# Side-chain substitutions in a nanobody against a Clostridium DUF1871 protein

A phenylalanine, flanked by an aspartate and an isoleucine in a largely hydrophobic loop, was the most distinctive residue of the site examined on this DUF1871 family protein from Clostridium. The binder was a nanobody (VHH).

Target sequence: MINFAATKKVIDLWDPFGLIDFITPNEYDREIKRIVEKANKTNALTSEILANIIIDVFTKSFSGLFEKHEAECLEIARKVLESYK

Starting nanobody: QVQLVESGGGLVQAGGSLRLACIASGRTSSILAMAWFRQAPGKEREFVAAITWTGGLEYYGESVKGRFTISRDNAKNTVYLQMNRLKPEDTAVYFCAAGVRRLTPDGDWERELFWGQGTQVTVSS

A model of the two together, with the target as the first chain:
């Protein structure tokens, strides 16, 4: 299972829209909560499944603005899962 | 490396308007967002406005909401700040900032901020 704090560490460092240093360290907290909730309802969570959850959550929050970052999501998902080794 | 050059500052009477521009050059394809900050003498640098490079999501500091508008022209690598209904308390040096990130060889993202030299805005009563 994944948790909010470890997922936030990865997502905030990733910072796909470049907002963390300008606005607030909590900019992605809503998306992170949704990712954690969806991931924890998933049996046999893999990096590929988590990447798709990340894409879905960010696409819904940012509409088509996230499209350029979809290719990054598999590596981000791997980093999130590695935080529970 | 990103270089930022501000222009459009000056002296204006209260109630007036100014439009600032910030032109980015160098490795501009790495830019994710650009922002304006301001610093009055003896005060800490204050967030004014930011815009994401993709999609144009706009963010404003509470003291400027409704009076200032940030915009961008990606083809010119330029961000603008339209400042309306200016007040003496808007007097400051205005700095442009660009946020970039890069992927390190270790697979970690690193963030970096680049700053312009600033442009003076003075609002007289």
């Amino acid at each position: 299972m994944i948790n909010f704090a470890a997922t936030k560490k990865v997502i905030d460092l990733w910072d796909p829209f470049g907002l963390i240093d300008f606005i607030t360290p909590n900019e992605y907290d809503r998306e992170i909560k949704r990712i954690v909730e969806k991931a924890n309802k998933t049996n046999a969570l893999t990096s590929e499944i988590l990447a798709n959850i990340i894409i879905d959550v960010f696409t819904k929050s940012f509409s088509g603005l996230f499209e350029k970052h979809e290719a990054e999501c598999l590596e981000i998902a791997r980093k999130v899962l590695e935080s529970y080794k | 490396q990103v270089q930022l050059v501000e222009s459009g500052g000056g002296l204006v009477q209260a109630g007036g308007s100014l439009r600032l521009a910030c032109i980015a050059s160098g490795r501009t394809s790495s830019i994710l967002a650009m922002a304006w900050f301001r610093q009055a003498p003896g005060k800490e640098r204050e967030f004014v406005a930011a815009i994401t490079w993709t999609g144009g999501l706009e963010y404003y500091g509470e003291s400027v909401k409704g009076r200032f508008t940030i915009s961008r022209d990606n083809a010119k690598n330029t961000v603008y700040l339209q400042m309306n209904r200016l007040k003496p308390e808007d007097t400051a040096v205005y700095f442009c900032a660009a946020g970039v990130r890069r992927l390190t060889p270790d697979g970690d993202w690193e963030r970096e901020l680049f700053w312009g030299q600033g442009t003076q805005v003075t609002v007289s009563s």

All structures and outcomes below were computed from a model and, although plausible, were never checked by experiment. Each mutant was compared with the baseline, the best design up to that point. Residues were numbered sequentially along each chain, not by an antibody scheme, and all substitutions were in the binder.

## 1. L32→F + D108→S

Pairing L32→F in CDR1 with D108→S in CDR3 gave a poorer predicted binder than the starting nanobody. One substitution enlarged a hydrophobic side chain and the other removed a negative charge. Neither design could be placed reliably on the target, so contacts offered no explanation.

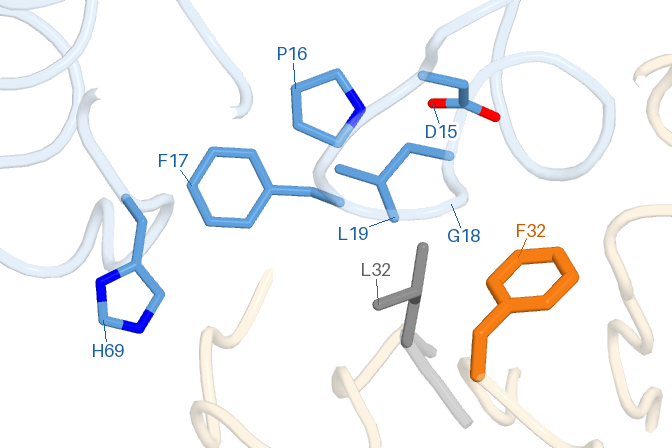
L32→F is shown near target D15, F17 and G18, with the old side chain gray, the new one orange and target residues blue. Dashes in these pictures mark polar contacts in a single prediction; a bond that most other predictions lack is treated as absent in the text.

## 2. L32→N

The single substitution L32→N was superior by the score and became the baseline. The nanobody now took a defined position, with its N32 hydrogen bonded to the backbone of target D15. An amide can pair with exposed main-chain groups as leucine cannot, which may have helped to locate CDR1.

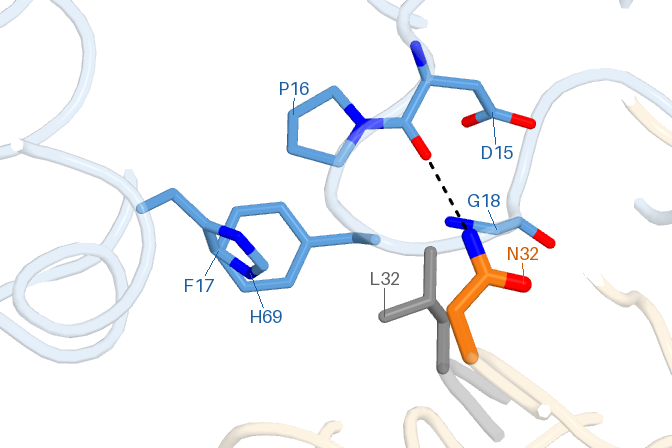
L32→N is shown beside target D15, P16, F17 and G18.

## 3. N32→F + L57→T

Together, N32→F + L57→T were predicted to weaken binding greatly. In the baseline, binder N32 bonded to the target D15 backbone, while L57 in CDR2 lay against target F62 and L65. The mutant had no dependable binding geometry. Loss of the amide, reduced hydrophobic surface at position 57, or both could have been responsible.

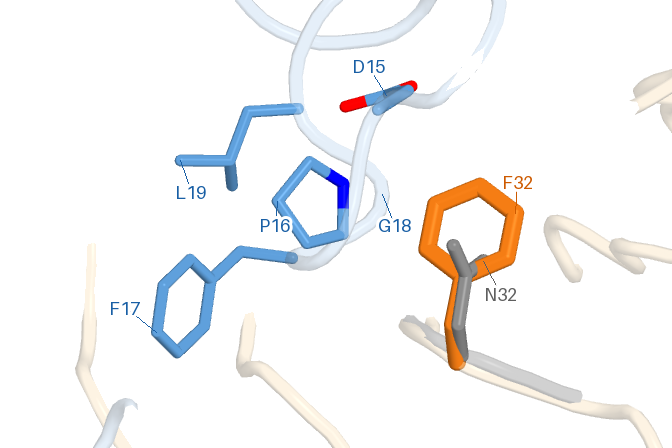
N32→F is overlaid on the baseline pose near target D15, F17 and G18.

## 4. T52→S + G99→N

The mutant T52→S + G99→N was a better predicted binder, and both substitutions were kept. In CDR2, T52 had touched target F17 and L19, whereas serine reached only F17. In CDR3, G99 had merely grazed target F22, while asparagine rested against that ring and hydrogen bonded to the target G18 backbone.

Elsewhere, binder T54 met target K68, binder R101 exchanged contacts with target P16 and H69 for a bond to the W14 backbone, and binder L113 left target D21. The new asparagine was a plausible source of the gain, but neither substitution was tested alone.

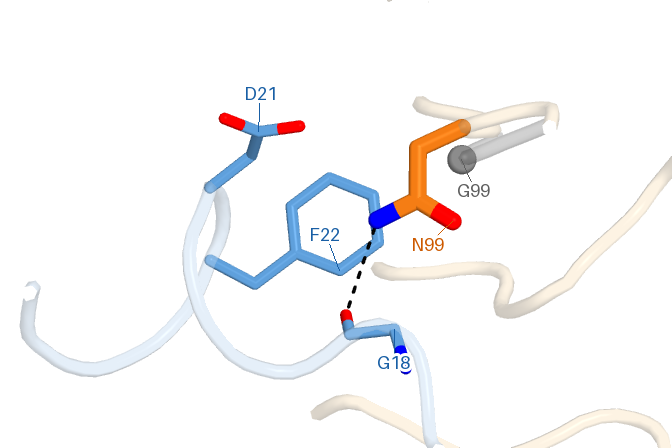
G99→N is shown with target G18, D21 and F22.

## 5. W109→L

W109→L in CDR3 proved inferior by the score. The tryptophan had lain against target W14 and E72; leucine kept W14 and reached L13 but lost E72. Binder R101 also came close to the like charge of target K68. New hydrogen bonds elsewhere, to target E27 and D21, apparently did not make up for these changes and the loss of the broad indole ring.

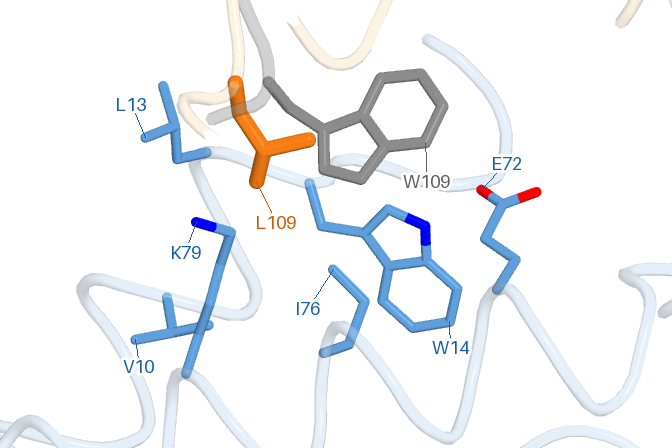
W109→L is shown among target L13, W14, E72 and I76.

## 6. R101→H

Another CDR3 substitution, R101→H, was predicted to weaken binding. Arginine had contacted target W14, bonded to its backbone and formed a salt bridge with target E72. The shorter, mostly uncharged histidine touched only target D15, and binder R111 lost its own salt bridge to that aspartate. The missing charge pairs probably outweighed the hydrogen bonds gained elsewhere.

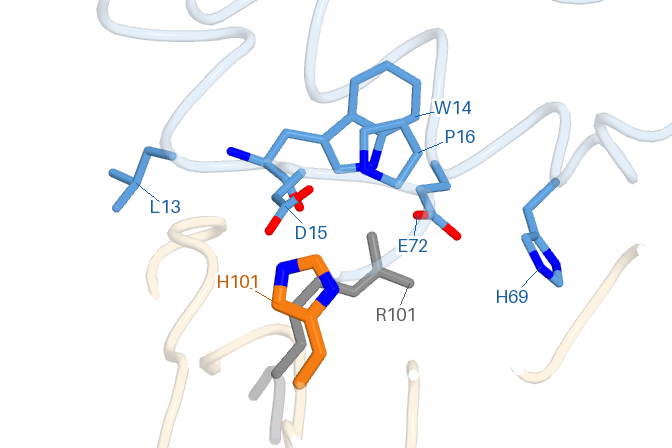
R101→H is shown near target W14, D15 and E72.

## 7. N99→F

With N99→F, the nanobody became a far poorer predicted binder. Asparagine had bonded to the backbone of target G18 while touching F22, but the mutant could not be positioned with confidence. Although an aromatic partner for target F22 might have seemed attractive, the ring lacked hydrogen-bonding groups and may have been too large for the space.

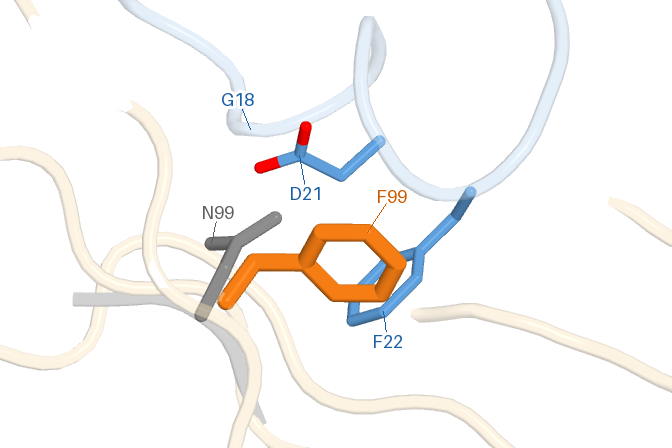
N99→F is overlaid on the baseline pose beside target G18, D21 and F22.

## 8. A50→L

A50→L in CDR2 was predicted to strengthen binding and was carried forward. Alanine had reached only target F22, whereas leucine spanned L19, F22 and I23, probably filling spare room against this hydrophobic patch. Nearby, binder L57 gained contact with target L19 and binder Y59 hydrogen bonded to target E27, although binder A33 no longer touched target F22.

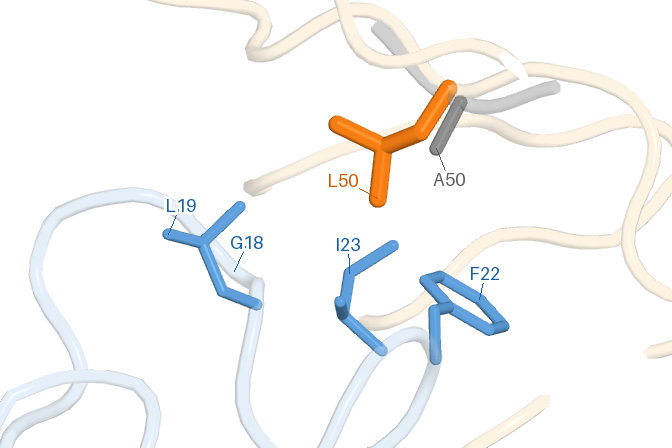
A50→L is shown with target L19, F22 and I23.

## 9. N32→I

The score rated N32→I inferior to the new baseline. Isoleucine preserved contact with target G18 but could not hydrogen bond to the D15 backbone, and binder N99 also lost its bond to target G18. Taken with the earlier leucine and phenylalanine variants, this suggested that position 32 benefited more from a polar group than from hydrophobic bulk.

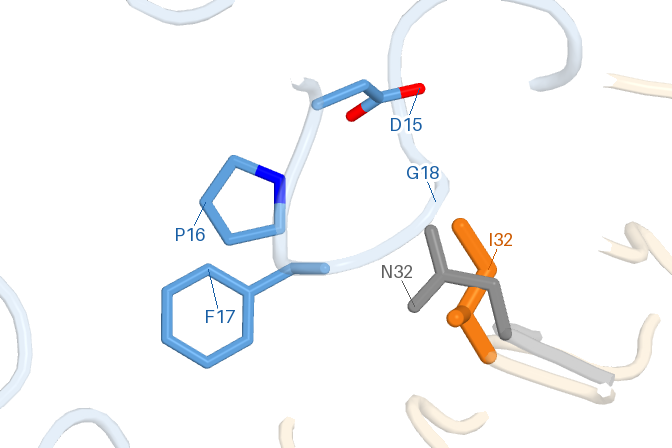
N32→I is shown alongside target D15, P16, F17 and G18.

## 10. L57→I + R111→K

Combining L57→I with R111→K in CDR3 produced a poorer predicted binder. Isoleucine retained target F17, F62 and L65 but lost L19. Lysine kept the salt bridges to target D15 and D21 and the bond to the D12 backbone, yet lay against L13 instead of the aspartates. Binder Y59 also lost its bond to target E27. Since charge and hydrophobicity were conserved, shape seemed to matter at one or both positions.

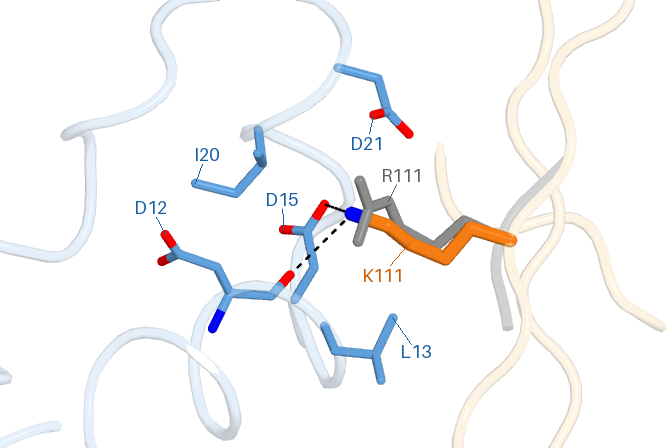
R111→K is shown with target D12, L13, D15 and D21.

## 11. A35→L

A35→L in CDR1 was far inferior by the score. Both side chains touched target F22, but with leucine present, binder A97 lost that ring, and binder N32 and T54 no longer rested on target G18 and H69, respectively. The larger residue probably crowded target F22 and disturbed the surrounding fit, in contrast to the same substitution at position 50.

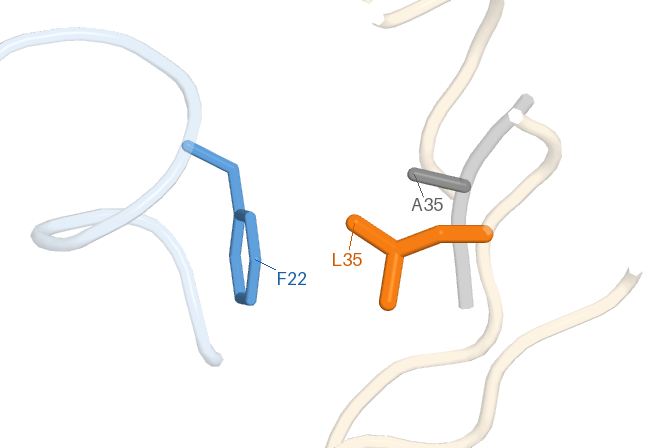
A35→L is shown next to target F22.

## 12. L57→D + D106→W

The pair L57→D + D106→W was predicted to weaken binding severely, and no reliable complex emerged. Binder L57 had been seated among target F17, L19, F62 and L65, whereas D106 in CDR3 had only brushed target K79. Burying a carboxylate in that hydrophobic cluster would probably be costly, although the bulky new tryptophan could also have contributed.

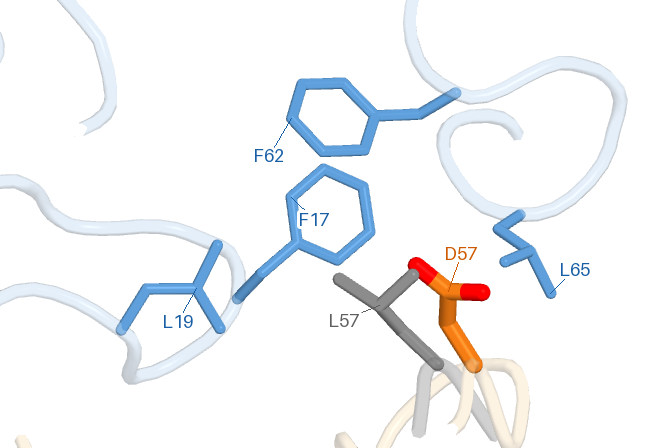
L57→D is shown with target F17, L19, F62 and L65.

## 13. A33→S + R101→K

A33→S + R101→K was superior by the score, and this mutant became the baseline. In CDR1, serine kept the alanine's contact with target G18 and added a hydrogen bond to its backbone, while binder N99 lost its bond there. Lysine preserved the arginine's bond to the target W14 backbone, but gave up the H69 hydrogen bond and E72 salt bridge and sat near the like charge of target K68.

Meanwhile, binder T54 gained hydrogen bonds to target K68 and the P16 backbone, along with contact with F17. The gains at binder positions 33 and 54 may have offset the less favorable electrostatics, but the two substitutions could not be credited separately.

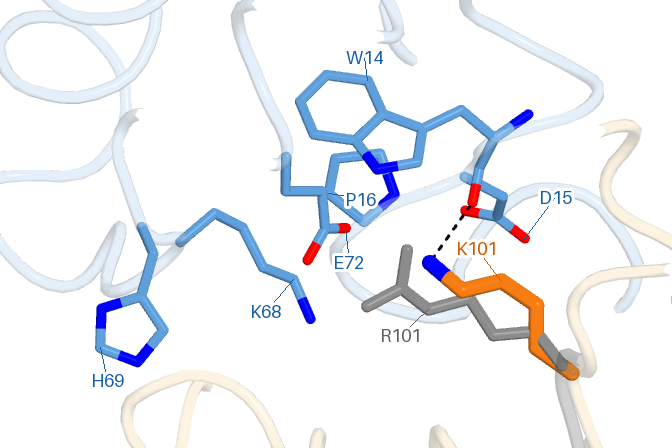
R101→K is shown among target W14, K68, H69 and E72.

## 14. S33→A + Y59→W

The reversion S33→A, combined with Y59→W in CDR2, yielded a poorer predicted binder. Alanine lost the bond to the target G18 backbone, although binder N99 regained one. Tryptophan covered target L19, I23 and E27 as tyrosine had, but without the hydrogen bond to E27. Binder S52 also lost its bond to the target F17 backbone, and binder L50 left target I23. Either missing hydroxyl, or the larger ring, could have accounted for the decline.

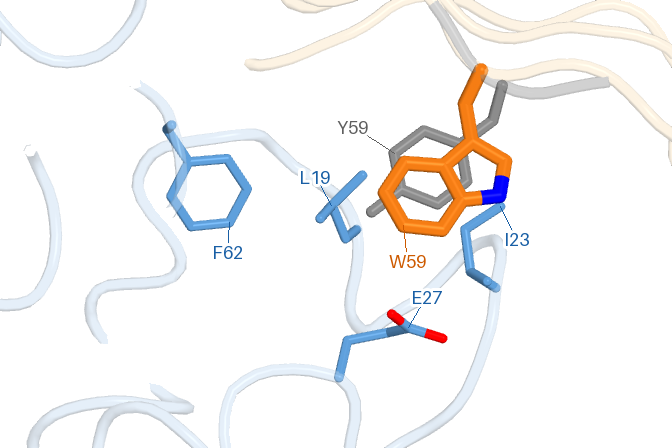
Y59→W is shown beside target L19, I23 and E27.

## 15. W109→L

Repeated on the current baseline, W109→L was again predicted to weaken binding. Tryptophan now spanned target L13, W14 and E72, of which leucine retained only W14. The neighboring binder D108 also lost its salt bridge with target K79. Agreement across two backgrounds suggested that the large ring helped to seat CDR3 against these helical residues.

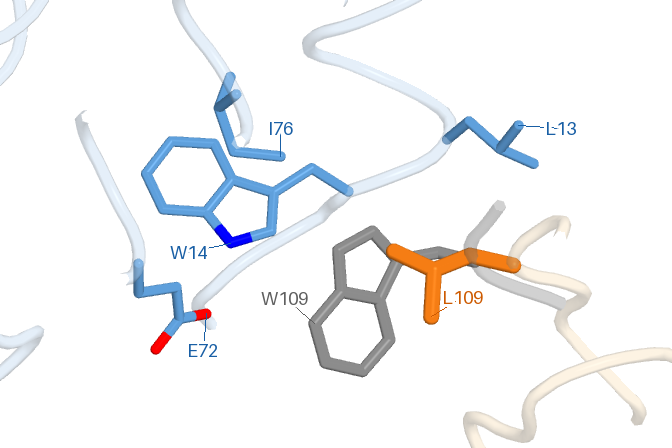
W109→L is shown near target L13, W14, E72 and I76.

## 16. L50→M + R111→Y

The mutant L50→M + R111→Y was a much poorer predicted binder. Methionine touched target L19, F22 and I23 just as leucine had. Tyrosine bonded to the target backbone at L13 and W14 rather than D12 and L13, and forfeited the arginine's salt bridges with D15 and D21. Binder S52 and T54 also lost bonds to the target backbone. Removal of the positive charge was the likeliest cause, though it was not isolated.

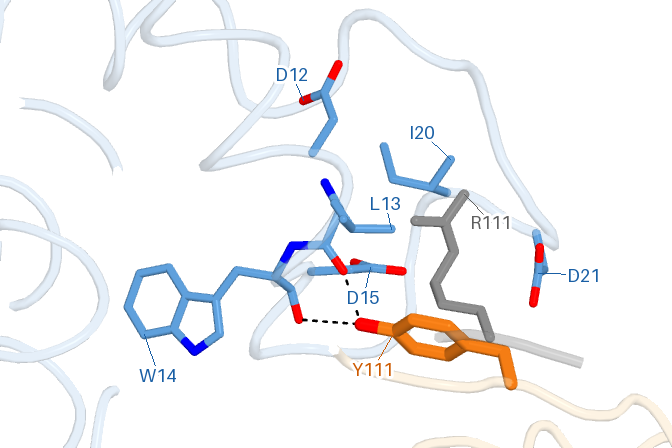
R111→Y is shown with target D12, L13, W14, D15 and D21.

## The resulting design and the preferences of the site

The best design overall was mutant 13, which carried L32→N + A33→S + A50→L + T52→S + G99→N + R101→K. It was far superior to the starting nanobody by the score, and its interface was modelled with confidence.

Final nanobody: QVQLVESGGGLVQAGGSLRLACIASGRTSSINSMAWFRQAPGKEREFVALISWTGGLEYYGESVKGRFTISRDNAKNTVYLQMNRLKPEDTAVYFCAANVKRLTPDGDWERELFWGQGTQVTVSS

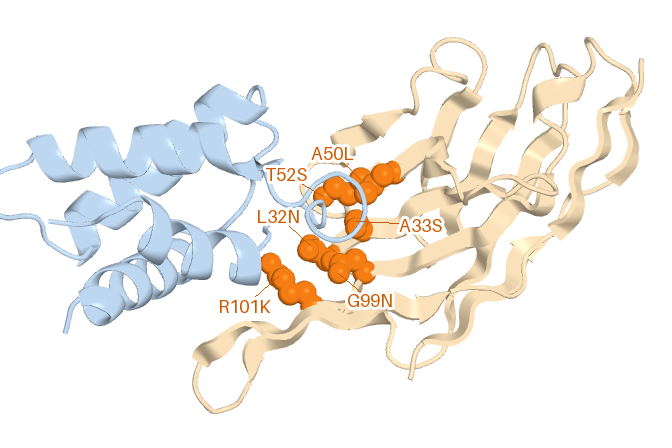
The final complex is shown with the target pale blue, the binder pale orange and side chains that differ from the start as orange spheres.

The predictions favored a fitted hydrophobic surface around target F22 and its neighbors. Binder A35, F37, L50, A97, N99 and L113 surrounded that ring, with alanine preferred to leucine at position 35 and the reverse at position 50. Binder L57 suited the cluster of target F17, L19, F62 and L65, while binder Y59 combined nonpolar contact with a hydrogen bond to target E27.

Along the target backbone from D15 to G18, the favored design used small polar side chains at binder positions 32, 33, 52 and 54, with asparagine at 99 bonding to target D21. In CDR3, the predictions favored a long basic residue at 101, tryptophan at 109 against target W14, and arginine at 111 pairing with target D15 and D21.

The predictions argued against hydrophobic residues at binder position 32, added bulk at 35, phenylalanine at 99, histidine at 101 and leucine at 109. Less certainly, because the evidence came from paired substitutions, they also disfavored a negative charge at 57 and loss of the positive charge at 111.